# Shaping a nanobody against a DUF1642 protein

The starting design is a 113-residue nanobody, modelled against a largely helical face of a DUF1642 domain-containing protein from Lactiplantibacillus plantarum. Every structure and binding verdict here comes from computation, not experiment.

Target sequence: MKVCNREPLESEQFNSSEEQAKKLGIIRYRGHWYFPTSSGDQEVLNGDWIVNKSNSGTCIMTDEEFQQQYAGLPVIPKAVADWIERGKSEYIDLDTALMLIIAARADAPEVTGPSKLIWSTHIADIAIAWSIGYQVEVDK

Starting binder: EVQLVESGGGVVQPGGSLRLSCVASRITVSNYFMAWYRQTPGNQRDWLATIAPSGYRVYADSVKGRFTVSRDNAKNTVYLQMNSLRPEDTALYYCRDFFDPYWGQGTLVTVSS

Folding the sequences together gives this model.
Amino acid sequence: MKVCNREPLESEQFNSSEEQAKKLGIIRYRGHWYFPTSSGDQEVLNGDWIVNKSNSGTCIMTDEEFQQQYAGLPVIPKAVADWIERGKSEYIDLDTALMLIIAARADAPEVTGPSKLIWSTHIADIAIAWSIGYQVEVDK
Amino acid sequence: EVQLVESGGGVVQPGGSLRLSCVASRITVSNYFMAWYRQTPGNQRDWLATIAPSGYRVYADSVKGRFTVSRDNAKNTVYLQMNSLRPEDTALYYCRDFFDPYWGQGTLVTVSS
């Protein structure tokens, strides 16, 4: 099976809290949680995933479906995801990107600025994110 | 505020050579992964070469063997030596940090007979 999702993916597992529901637009009706859609409300159970795809909107998945589809995809900060997509658009290959990250780690903190998130991210996660796909960390 | 000023572009015939310069202010180039990019009209910018603080140099396959990145730390300047130029090397050339994009005006290189 080919996994071809190169776009940023945001996902969050539902914990049935009022705070999370309010943040995600999940409504409560007669003791159950629902995500509103244009075709009707979809029930959200504790442990389901709310998955945002940049071209496809939001969908609700069981944990089993999520693991089948996205198991092994790294969760990375948005700044790292943006850097990966920029590098691809600039025709940088993965080998070059990884080599320069390793070099940046060796050159310590005098190497600049917001790039610190890039080289503090586990190298295996960048490799998978670059070649296969990734999920973007939800804001804190 | 970081400033990067590219220069040295011009018109050359195929097979010719040019040396581009990138003078930096407000940063010390030897502490950064300084890189060269180029852009043709209607296209994305292409990465060409990077020089690491250690002096390690990395090149895109399209320019390996023809282009050389270097720097002069005393002048806070990065260079791109371009040899065996081809018409497809015609582009606007930029320098910047590989990891943190900040674009200057660029310097135009035209390769035509």

Numbering is sequential along each chain, not by antibody convention. The binder's F33 in CDR1, T50 and V58 in CDR2, and F98 and F99 in CDR3 gather around target L100, with F99 also reaching target W83, I101 and I118. From the framework, W47 makes a backbone hydrogen bond with target E90, which also forms a salt bridge with binder R96.

Each trial modifies the best binder so far, called the current lead.

## The binding loops and the target's helical face

Problem 1. How is the F33→D, D97→E, F98→I variant predicted to fare against the starting design?

Solution. Far worse. Binder F33 lies against target L100, A103 and A104, and F98 against target I92 and L100, while D97 has no stable partner. The variant cannot be placed reliably, plausibly because it loses two rings and brings charge to a nonpolar patch.

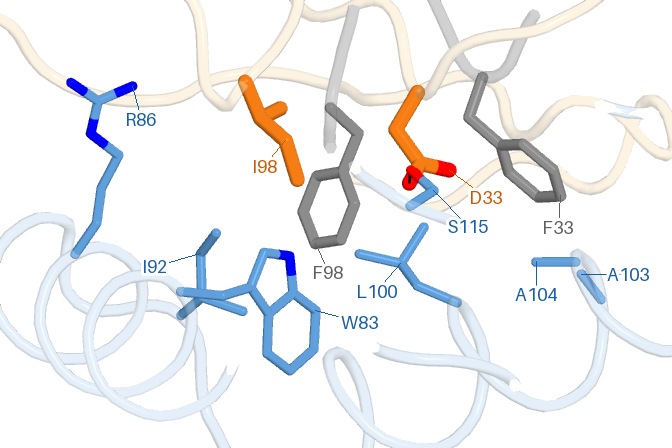
F33→D and F98→I near target I92, L100 and A104, with old side chains gray, new ones orange and target residues blue. Throughout, dashed lines are the polar contacts of just the one model drawn; a bond that most other predictions lack is treated as absent in the text.

Problem 2. Statement: Y32→R with D97→F would impair predicted recognition of the target. True?

Solution. True, it is impaired. Binder Y32 only grazes target T112 and D97 makes no lasting contact, so the contacts do not explain why the pose becomes uncertain.

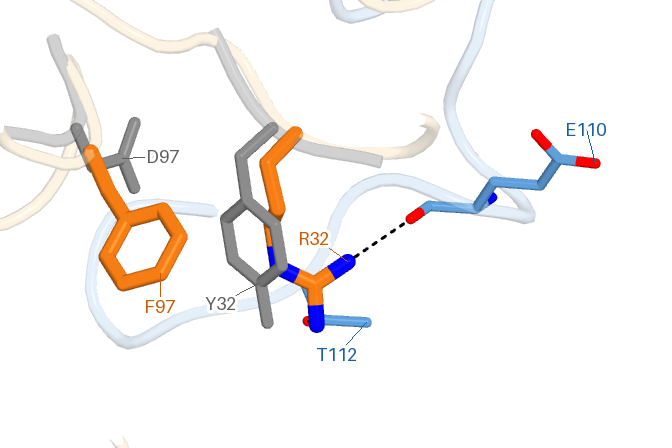
Y32→R and D97→F, shown with target E110 and T112.

Problem 3. Is predicted binding lower or higher after Y32→P and S54→P?

Solution. Lower. The original residues merely brush target T112 and D107, respectively, yet no dependable pose remains. Proline restricts the backbone and may distort these loops.

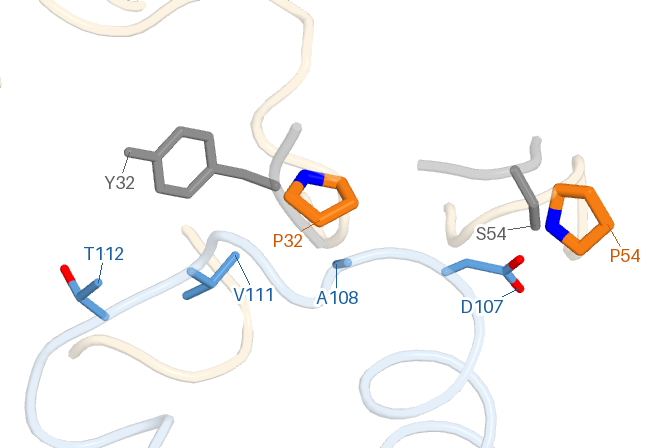
Y32→P and S54→P near target D107, V111 and T112.

Problem 4. Is the F33→L, S54→F, V58→I variant predicted to bind worse than the current lead?

Solution. Yes, far worse, with no clear placement. Leucine keeps position 33 hydrophobic but removes its flat ring. The other substitutions add bulk where S54 skims target D107 and V58 meets target M99 and L100. Any could contribute.

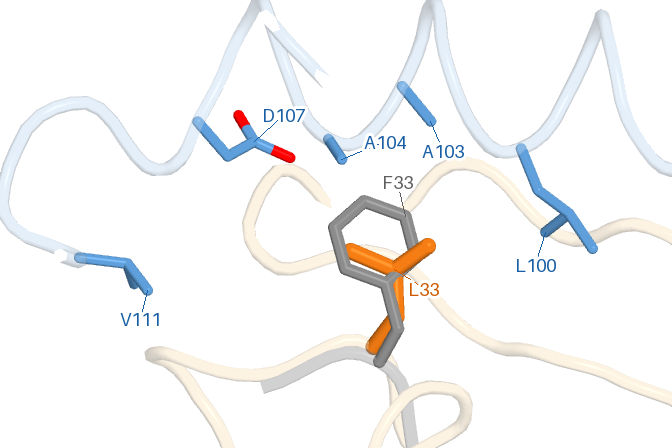
F33→L beside target L100, A103 and A104.

Problem 5. How does F33→M with P53→S fare in the prediction?

Solution. Much worse, and the pose is unresolved. Flexible methionine may cover target A103 and A104 less well than a rigid ring, while serine replaces the proline resting on target D107.

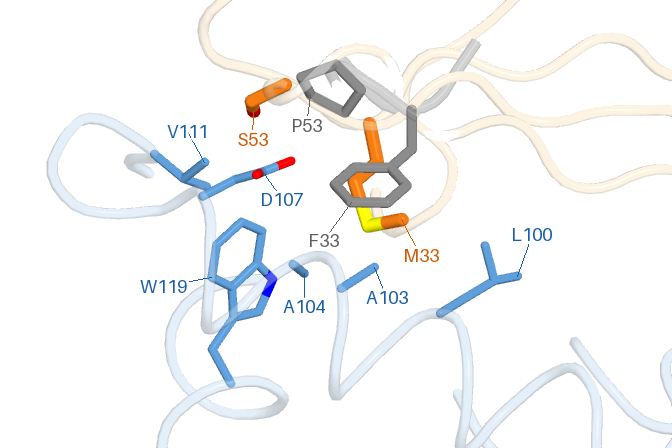
F33→M and P53→S near target L100, A104 and D107.

Problem 6. Statement: F33→L with T50→S would impair modelled recognition. True?

Solution. True, severely. Both original side chains touch target L100. Losing the ring and threonine's methyl group probably thins that packing, and the model finds no convincing arrangement.

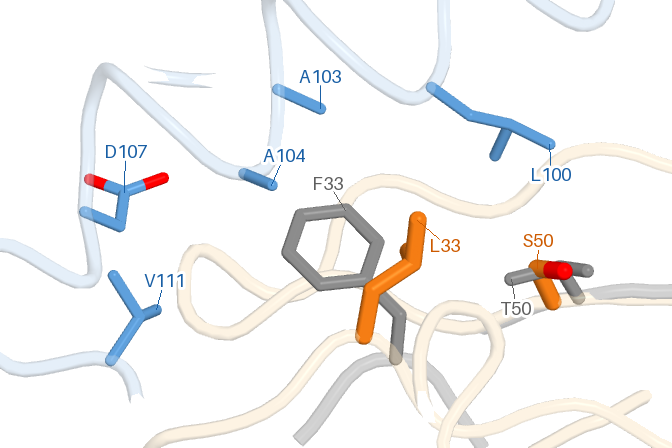
F33→L and T50→S around target L100, A103 and A104.

Problem 7. Is computed binding lower or higher after N31→D and F98→G?

Solution. Far lower, with no trustworthy pose. Glycine removes the side chain covering target I92 and L100. Binder N31 lightly touches target E110, so aspartate there may add charge repulsion.

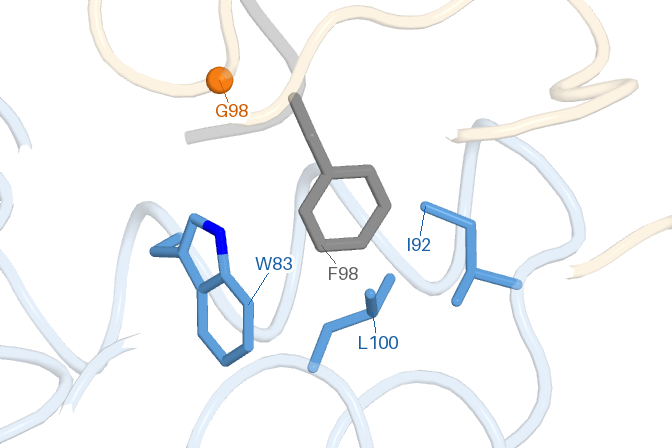
F98→G, overlaid on the earlier design's pose, with target W83, I92 and L100.

Problem 8. Is the N31→R, Y32→H, F99→W variant expected to bind worse than the current lead?

Solution. No, far better, and it becomes the current lead. Glancing CDR1 contacts give way to specific ones: R31 forms a salt bridge and a backbone hydrogen bond with target E110, and H32 hydrogen-bonds to that glutamate's backbone. W99 keeps phenylalanine's partners, adds target V111 and W119, and bonds through its backbone to target S115.

Charge pairing and fuller hydrophobic packing probably help, though their shares cannot be separated. The gain comes despite binder D61 approaching the like-charged target D93.

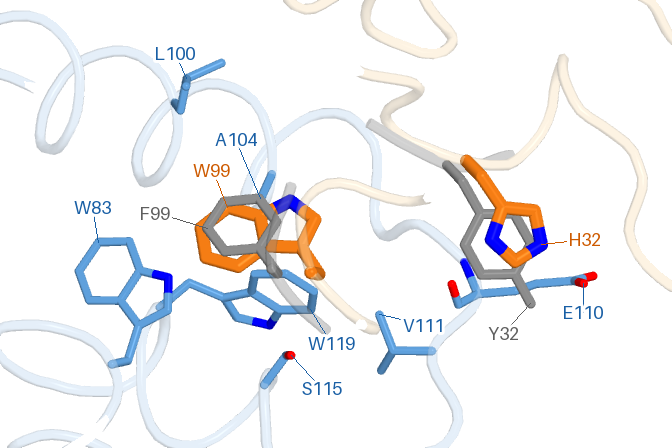
F99→W and Y32→H with target W83, E110, S115 and W119.

## Around target D107 and W83

Problem 9. How does A52→S with P53→T compare with the current lead in predicted binding?

Solution. It fares better, and both substitutions are carried forward. Where proline simply leans on target D107, threonine hydrogen-bonds to it and touches target P109. A hydroxyl suits an acidic neighbour, which may explain the gain. Position 52 still only grazes target D107, and binder W99 loses contact with target V111.

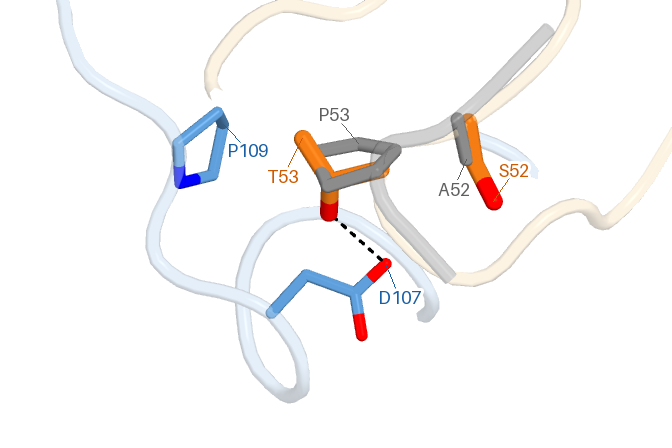
P53→T and A52→S beside target D107 and P109.

Problem 10. Statement: F98→G, W99→Y and Y102→D together would impair predicted recognition. True?

Solution. True, greatly, and the binder's position becomes uncertain. Removing one ring and shrinking another likely underfills the surface around target W83, I92 and L100. Binder Y102 has no steady contact to lose.

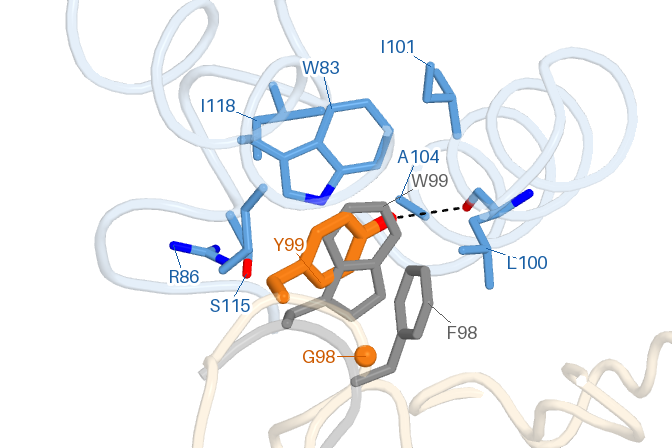
W99→Y and F98→G near target W83, L100 and I118.

Problem 11. Is modelled binding lower or higher after R31→F, F98→W and Y102→L?

Solution. Much lower, without a reliable pose. Phenylalanine cannot keep arginine's salt bridge to target E110, and tryptophan may be too large for the spot F98 occupies against target I92 and L100.

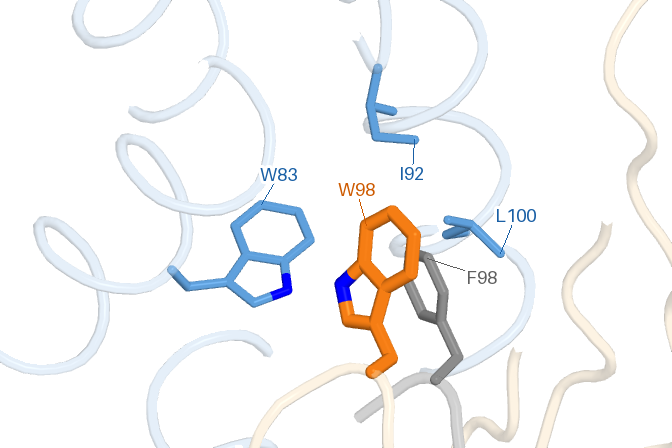
F98→W beside target W83, I92 and L100.

Problem 12. Is the F33→L, T50→S, F98→W variant predicted to bind worse than the current lead?

Solution. Yes, far worse. All three original residues touch target L100. Shrinking two and enlarging the third plausibly spoils their shared fit, and no clear docking emerges.

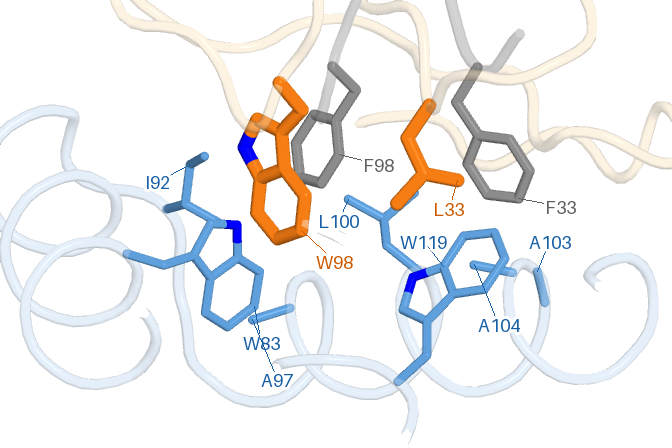
F33→L and F98→W around target I92, L100 and A104.

Problem 13. How does the H32→W, R96→N, W99→L variant fare in the model?

Solution. Far worse, with its placement in doubt. The substitutions remove the histidine bonded to target E110, the charge paired with target E90, and the broad ring spanning target W83 and W119. Each loss could matter.

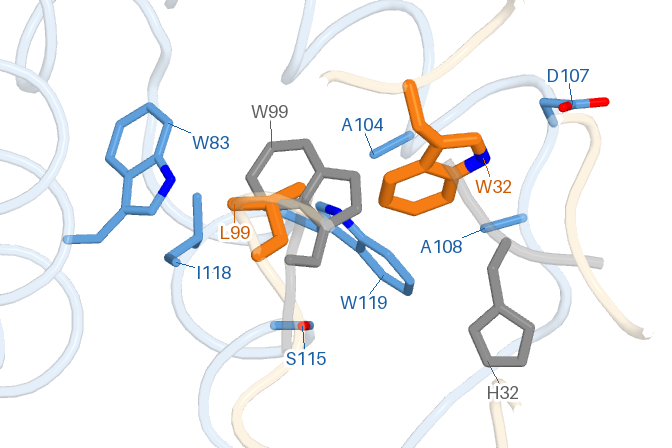
W99→L and H32→W with target W83, D107 and W119.

## Along the helix from target T96 to D107

Problem 14. Statement: S52→H with V58→R would impair computed recognition. True?

Solution. True, by a wide margin, and no firm pose results. Binder V58 sits against target T96 and L100, probably a poor setting for a long, charged side chain. Histidine may also crowd target D107, which serine only skims.

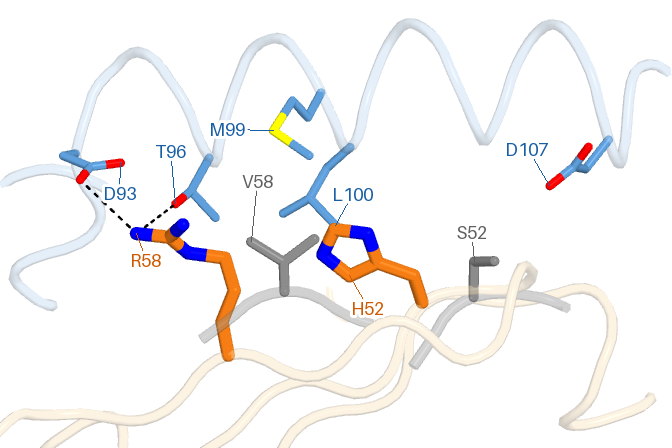
V58→R and S52→H near target T96, L100 and D107.

Problem 15. Is predicted binding lower or higher after F33→L and Y102→L?

Solution. Far lower, and the complex is poorly defined. In the current lead, F33 covers target L100, A103, A104 and P109, whereas Y102 has no consistent partner. The lost ring at position 33 is therefore the likelier cause.

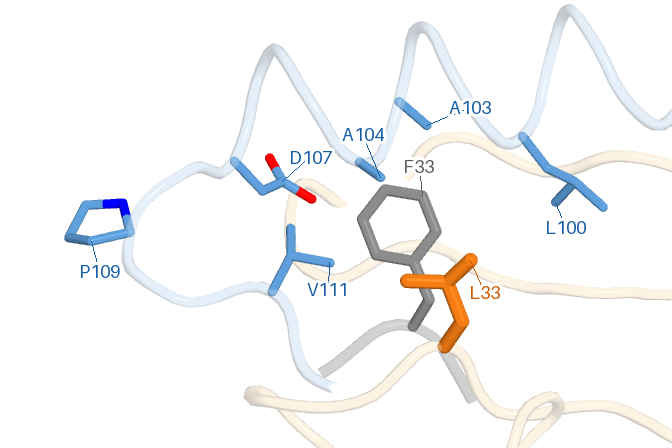
F33→L with target L100, A103, A104 and P109.

Problem 16. Is the F33→L, T50→L, S52→F variant expected to bind worse than the current lead?

Solution. Yes, much worse, with no credible pose. Extra hydrophobic bulk near target L100 and D107 fails to make up for the ring at position 33, suggesting that shape matters as well as hydrophobicity.

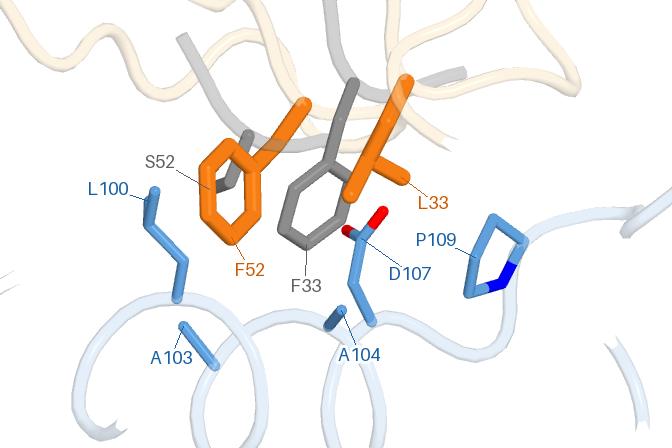
F33→L and S52→F near target L100, D107 and P109.

Problem 17. How is the F33→Y, Y56→A, P101→D variant predicted to fare against the current lead?

Solution. Better, and it takes over as the current lead. Tyrosine preserves the ring's packing and adds hydrogen bonds to target D107 and the backbone of target A103 and A104. D101 turns proline's simple contact with target R86 into a salt bridge, while A56 gives up only a faint touch on target M99.

Elsewhere, binder Y37 gains a hydrogen bond to target E90, and binder S54 loses its bonds to target D107. The new polar contacts plausibly outweigh that loss, though no single substitution can take the credit.

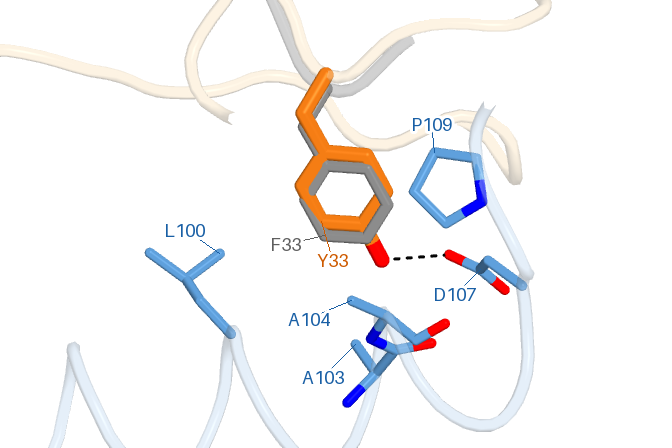
F33→Y beside target A103, A104, D107 and P109.

Problem 18. Statement: Y33→N, S52→A and F98→L together would impair predicted recognition. True?

Solution. True, sharply, leaving the pose uncertain and the current lead in place. Asparagine is polar but probably too short to reproduce tyrosine's contacts. Leucine removes the ring against target W83, I92 and L100, while alanine alters only a marginal contact with target D107.

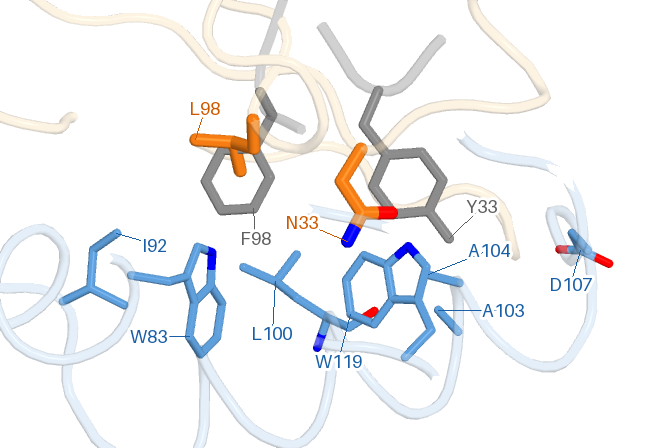
Y33→N and F98→L with target W83, L100 and D107.

## The whole interface

The best design overall comes from trial 17 and is predicted to bind far better than the start, with a confidently modelled interface. It carries N31→R, Y32→H, F33→Y, A52→S, P53→T, Y56→A, F99→W and P101→D.

Final binder: EVQLVESGGGVVQPGGSLRLSCVASRITVSRHYMAWYRQTPGNQRDWLATISTSGARVYADSVKGRFTVSRDNAKNTVYLQMNSLRPEDTALYYCRDFWDDYWGQGTLVTVSS

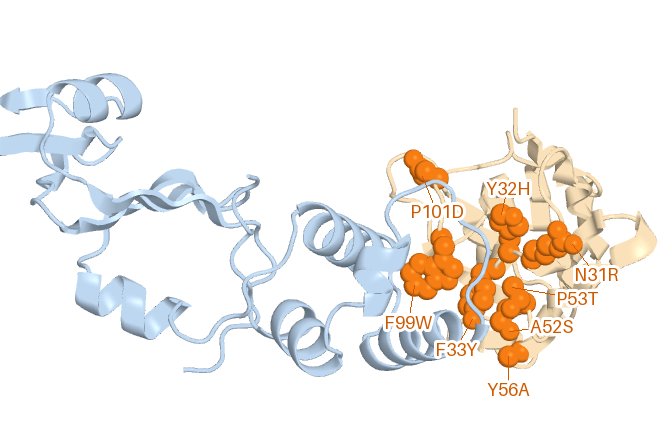
The final complex, with the target pale blue, the binder pale orange and side chains that differ from the start as orange spheres.

The predictions favor an aromatic core around target L100: tyrosine at binder position 33, phenylalanine at 98 and tryptophan at 99, flanked by compact T50 and V58. Around it they favor matched polar partners, with binder R31 and H32 at target E110, binder T53 at target D107, and binder D101 at target R86. The binder's Y37, W47 and R96 hold target E90.

They disfavor variants with a nonaromatic residue at binder position 33, a smaller or larger one at 98, a smaller one than tryptophan at 99, or extra bulk at 52 and 58. Because substitutions always come in groups, these preferences are inferences. Taken together, they favor keeping the fitted rings and adding hydrogen bonds and complementary charges around them.